Scientist: A glycine, the second of a pair, tips the tail of our target, the bacterial molybdopterin synthase sulfur carrier subunit. The binder is an antibody Fv, numbered sequentially along each chain.

The target is: MRILLPTHVQSYTGGTAELDLPDAPTLAALFVELDARYPGLRFRVIDEQGAMRPHFKAFVNGEIERDMRAALPAGAEVMLVAALSGG

The starting design is: VH: QVQLQQSGPRLVRPSQTLSLTCAISGDSITKLFRMWSWIRQSPSRGLEWLGRTEVYGGPDNYYAVSVKSRITVNPDTSRNQFTLQLNSVTPEDTALYYCARHGYSYSGSLMSHYWGQGTLVTVSS VL: QSALTQPASVSGSPGQSITISCTGTSSDVIDYDFVSWYQQHPDKAPKVLLYDVSKRPSGVSSRFSGSKSGNTASLTISGLQAEDQADYHCSSLTDSGNTVFGGGTKLTVL

Colleague: All the structures and binding effects here are predictions from modelled interfaces, not measurements. I'll mark antibody residues as heavy or light; the others belong to the target.

Scientist: The first step is heavy P59Q, in CDR-H2. What does it do?

Colleague: The proline has no consistent contact with the target. The mutation ranks better and gives us our working design. Glutamine only grazes target Arg66, so contacts explain little; perhaps the loop sits more easily without proline's rigidity.

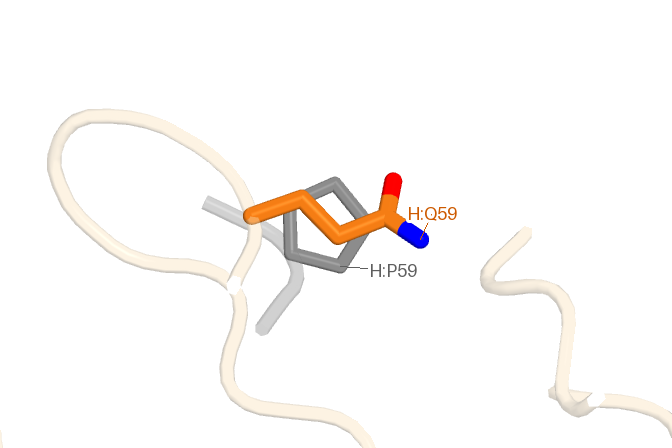
Heavy P59Q, with the old side chain gray and the new one orange; target residues, blue in close-ups, are too distant to appear here. Each close-up shows one of several predicted models, with close polar atoms joined by dashes; the description keeps to bonds found in a majority of the models.

Scientist: What about heavy Y56W in the same loop?

Colleague: The tyrosine lies against target Phe59 and Ile64, and its backbone hydrogen-bonds to Arg66. Predicted affinity is about unchanged, so tyrosine stays. Tryptophan keeps both hydrophobic partners and reaches Lys57 but loses the backbone bond, possibly an even trade.

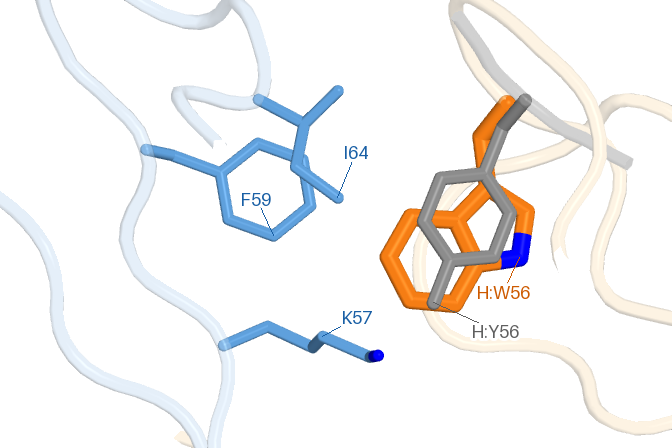
Heavy Y56W with target Lys57, Phe59 and Ile64.

Scientist: And heavy G58Y, where the glycine just brushes target Arg66?

Colleague: It is predicted to be harmless, with no gain, and isn't kept. Tyrosine meets Ile64 and hydrogen-bonds to Arg66. However, heavy Gly57 loses its bond to Arg66 and heavy Asp60 its salt bridge to Lys57, which may cancel the benefit.

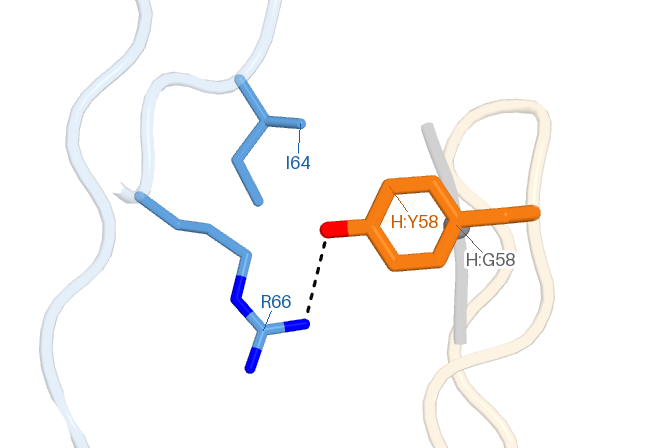
Heavy G58Y with target Ile64 and Arg66.

Scientist: How do heavy R52Q, heavy S107N and light F34Y fare together?

Colleague: Heavy Arg52 skims target Pro54, and heavy Ser107 has no regular partner. Light Phe34, in CDR-L1, nestles among His8, His55, Phe56, Ala82 and Ala83, with a backbone bond to Ser85. The predicted effect is strongly negative, and all three are dropped. The complex can't be modelled with confidence, so there are no contacts to explain why.

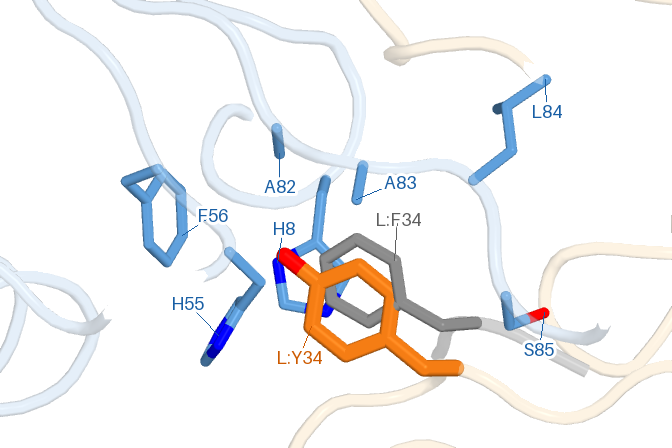
Light F34Y with target His8, His55, Phe56 and Ala82 through Ser85.

Scientist: Next is heavy L32K, in CDR-H1. What does the leucine touch?

Colleague: It rests on target Phe59. Predicted affinity increases greatly, and the mutation joins the working design. Lysine still lies against that ring and adds a hydrogen bond to the Gly62 backbone, so a hydrocarbon stem with a polar tip probably suits the spot. Farther away, heavy Ser37, Trp49 and His102 gain bonds to the target's terminal glycines, which may contribute.

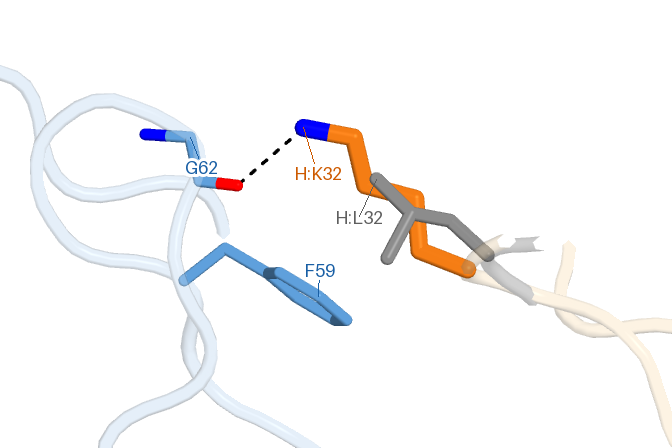
Heavy L32K with target Phe59 and Gly62.

Scientist: What happens with heavy E54I, in CDR-H2?

Colleague: The glutamate forms a salt bridge with target Lys57. Replacing it is predicted to weaken binding severely, so it stays. Isoleucine hardly reaches the lysine, and light Ser91 and Phe101 lose contacts with the tail. A branched, nonpolar group is probably a poor neighbour for that charge.

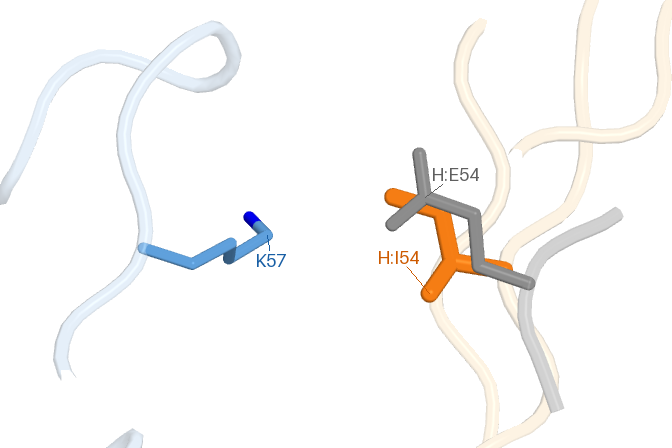
Heavy E54I with target Lys57.

Scientist: Suppose heavy D60N comes with light D33P and light T99V.

Colleague: Heavy Asp60 pairs with target Arg66 and light Asp33 with Arg44, while light Thr99 hydrogen-bonds to the backbone of Gly86 and Gly87. The combination ranks far worse and is set aside. Both salt bridges vanish: asparagine only grazes Arg66, and proline sits against His8. Valine touches the glycines but has no hydroxyl to bond with them. These polar losses are a likely cause, though their shares can't be separated.

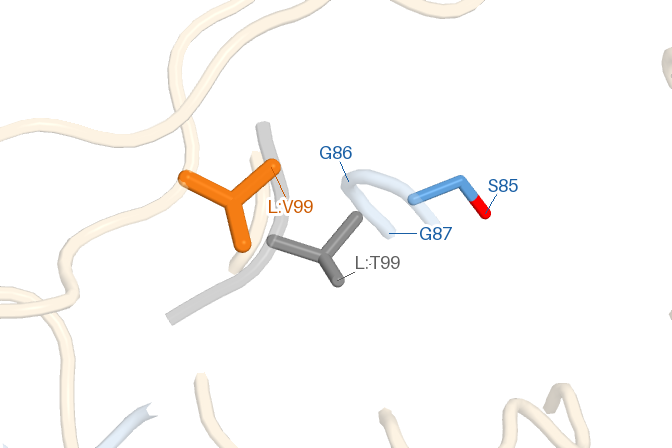
Light T99V with target Ser85, Gly86 and Gly87.

Scientist: And light D52Y, in CDR-L2?

Colleague: The aspartate touches target His8 and hydrogen-bonds to it. Predicted affinity decreases, so the working design stands. Tyrosine instead bonds to the backbone of Ala82 and Ala83 and leans on Ala83 and Leu84. That apparently doesn't repay the loss of His8 and of the tail bonds from heavy His102 and light Phe34.

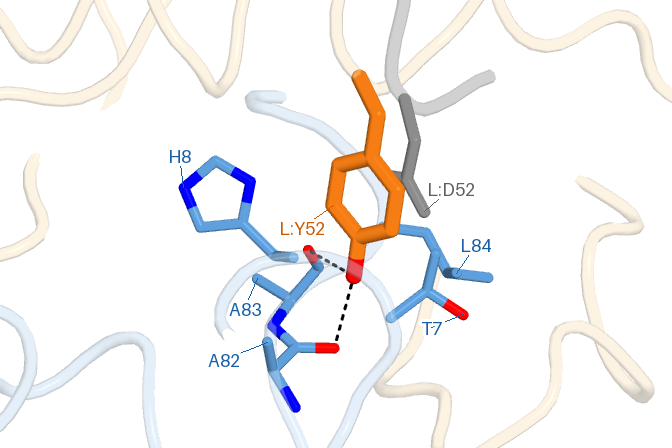
Light D52Y with target Thr7, His8, Ala82, Ala83 and Leu84.

Scientist: Light Y51K changes a framework tyrosine that lies against target Leu84. How does that go?

Colleague: It is predicted to be harmful and isn't carried forward. Lysine still meets Leu84, but a flexible, charged chain probably covers leucine less well than a ring does. Light Lys55 also loses its packing against Thr7.

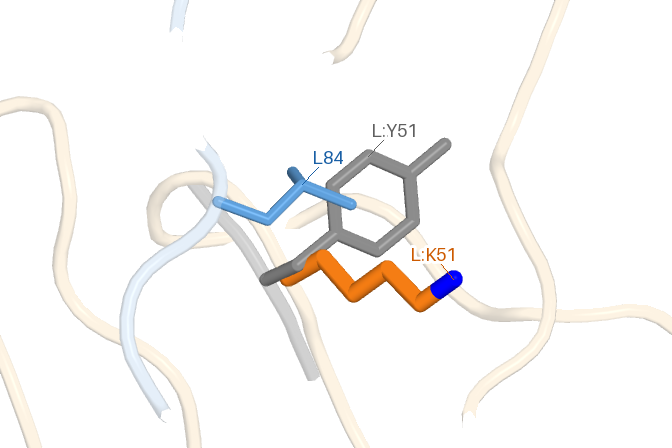
Light Y51K with target Leu84.

Scientist: What of a step combining heavy F33M, heavy H113A and light G97V?

Colleague: Heavy Phe33 covers target Phe59 and Val81. Heavy His113 only skims Leu84, as light Gly97 does Pro54 and His55. The predicted effect is negative, and none is kept. Methionine trades Val81 for Met79, alanine brushes Gly87, and valine settles on Pro54. Heavy Ser37 and Trp49 lose their bonds to Gly87, so a disturbed tail may be responsible, though no one mutation can be blamed.

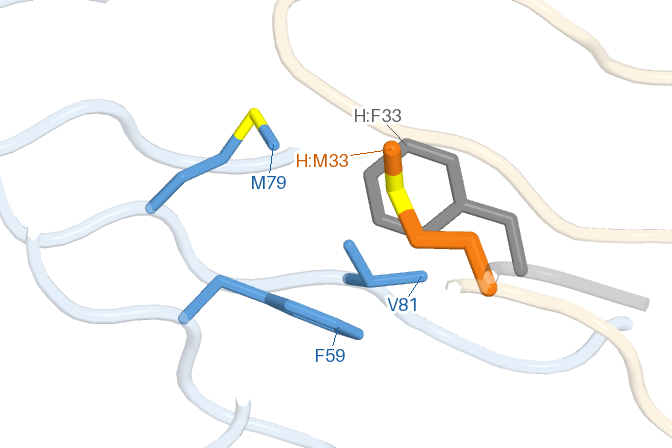
Heavy F33M with target Phe59, Met79 and Val81.

Scientist: And heavy F33L alone, at that same contact with target Phe59 and Val81?

Colleague: It ranks about level, so phenylalanine remains. Leucine holds both partners, suggesting that hydrophobic bulk is enough here. Heavy Lys32 gains a salt bridge to Glu63, while heavy Glu54 loses its bridge to Lys57.

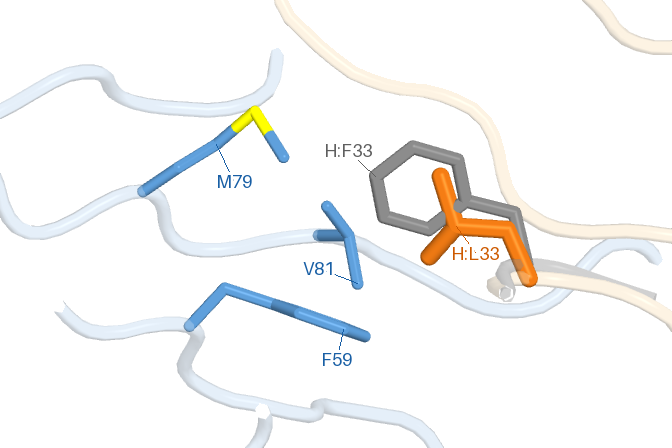
Heavy F33L with target Phe59, Met79 and Val81.

Scientist: In CDR-H3, what does heavy Y104M do?

Colleague: The tyrosine spans target Lys57, Val81, Ala82 and Ala83. The mutation is predicted to weaken binding and is left out. Methionine touches the same residues, so its own contacts don't explain this. The ring may fill the space better, or the tail contacts lost by heavy Trp49 and light Phe101 may matter.

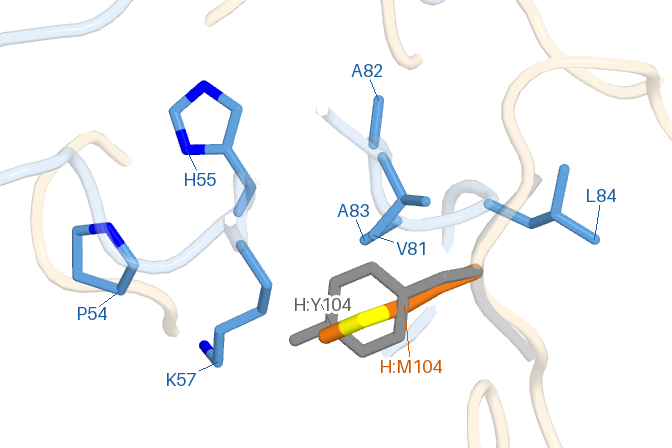
Heavy Y104M with target Pro54, His55, Lys57 and Val81 through Leu84.

Scientist: How about heavy R52T, in CDR-H2?

Colleague: In the working design, that arginine now hydrogen-bonds to the backbone of target Gly87. Predicted affinity decreases sharply, so arginine stays. Threonine makes no lasting contact, and heavy Ser37 and Trp49 also let go of Gly87. A long, positive side chain plausibly helps hold the negatively charged chain end. That would fit the earlier step containing heavy R52Q too.

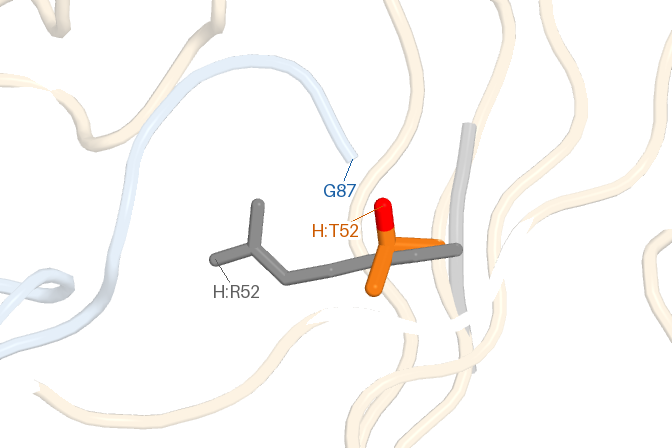
Heavy R52T with target Gly87.

Scientist: And light K55R, in CDR-L2?

Colleague: The lysine lies against target Thr7 and hydrogen-bonds to it. The predicted effect is neutral, and lysine is retained. Arginine makes the same contacts, so either long hydrogen-bond donor seems to serve.

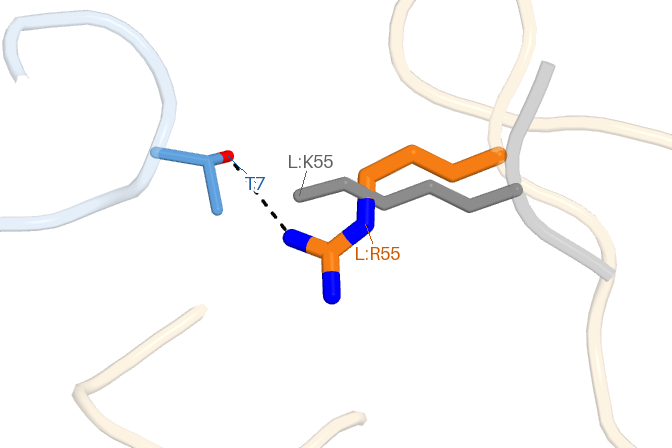
Light K55R with target Thr7.

Scientist: What follows from heavy H102G, Y104R and M111L together, all in CDR-H3?

Colleague: Heavy His102 touches both terminal glycines and bonds to Gly86. Heavy Tyr104 covers Lys57 and Val81 through Ala83, and heavy Met111 grazes Leu84. The set is predicted to be helpful and enters the working design. Arginine keeps tyrosine's packing and adds hydrogen bonds to the backbone of Pro54 and His55, while glycine just brushes Ser85 and leucine has no stable contact. The new bonds may outweigh arginine's closeness to the positive Lys57 and the loss of heavy Glu54's salt bridge. Glycine might also give the tail room, so the credit stays with the group.

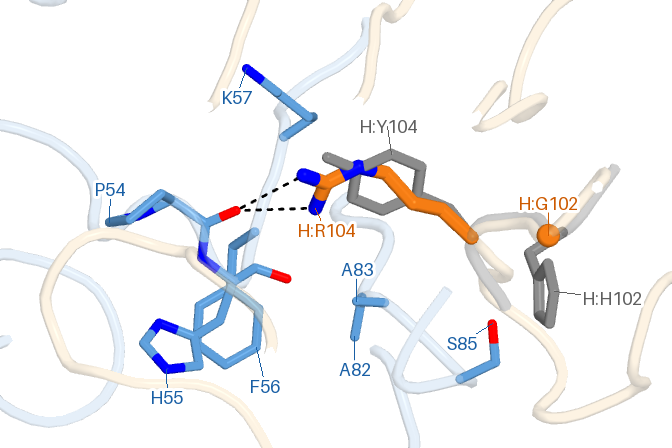
Heavy Y104R and H102G with target Pro54 through Lys57, Ala82, Ala83 and Ser85.

Scientist: From there, what about heavy G102E, R104S and S109T?

Colleague: Heavy Gly102 and Arg104 have the contacts just described, and heavy Ser109 lightly touches target Leu84. This variant ranks far worse and is discarded. Glutamate presses against Gly86 and Gly87, serine scarcely reaches Val81 through Leu84, and threonine finds no regular partner. Losing arginine's packing and bonds probably hurts, as might an acid near the target's terminal carboxylate, but neither is isolated.

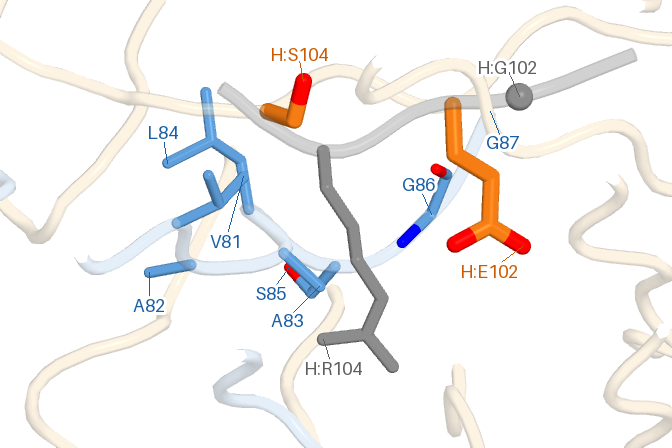
Heavy R104S and G102E with target Val81 through Gly87.

Scientist: Which design ranks best overall?

Colleague: The one carrying heavy L32K, P59Q, H102G, Y104R and M111L, with the light chain unchanged. It ranks far better than the start, and its interface is modelled with confidence.

Its sequence is: VH: QVQLQQSGPRLVRPSQTLSLTCAISGDSITKKFRMWSWIRQSPSRGLEWLGRTEVYGGQDNYYAVSVKSRITVNPDTSRNQFTLQLNSVTPEDTALYYCARGGRSYSGSLLSHYWGQGTLVTVSS VL: QSALTQPASVSGSPGQSITISCTGTSSDVIDYDFVSWYQQHPDKAPKVLLYDVSKRPSGVSSRFSGSKSGNTASLTISGLQAEDQADYHCSSLTDSGNTVFGGGTKLTVL

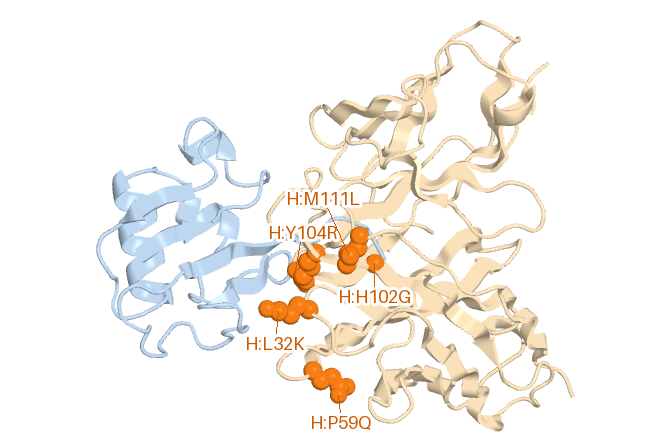
The whole final complex, with the target pale blue, the binder pale orange and side chains that differ from the start as orange spheres.

Scientist: So what does this target want from a binder?

Colleague: The predictions favor holding its tail along its length. Heavy Gly103 and Ser105 pair backbone to backbone with Leu84 and Ala82, light Phe34 and Tyr51 supply aromatic packing, and polar groups meet the terminal glycines. Heavy position 52 does best as arginine. Heavy position 104 seems to want a large side chain with a polar end: tyrosine, or arginine with its companion mutations.

Around target Phe59, they favor phenylalanine or leucine at heavy 33, an aromatic at heavy 56, and lysine at heavy 32 to reach the backbone beyond. Nearby, glutamine is preferred to proline at heavy 59. They also favor keeping the acids at heavy 54 and light 52, and probably those at heavy 60 and light 33, which face target Arg66 and Arg44.

They argue against swapping these polar partners for hydrophobic ones, shortening heavy Arg52, or putting lysine in place of the ring on target Leu84. New contacts tend to bring no predicted gain when they merely displace existing ones.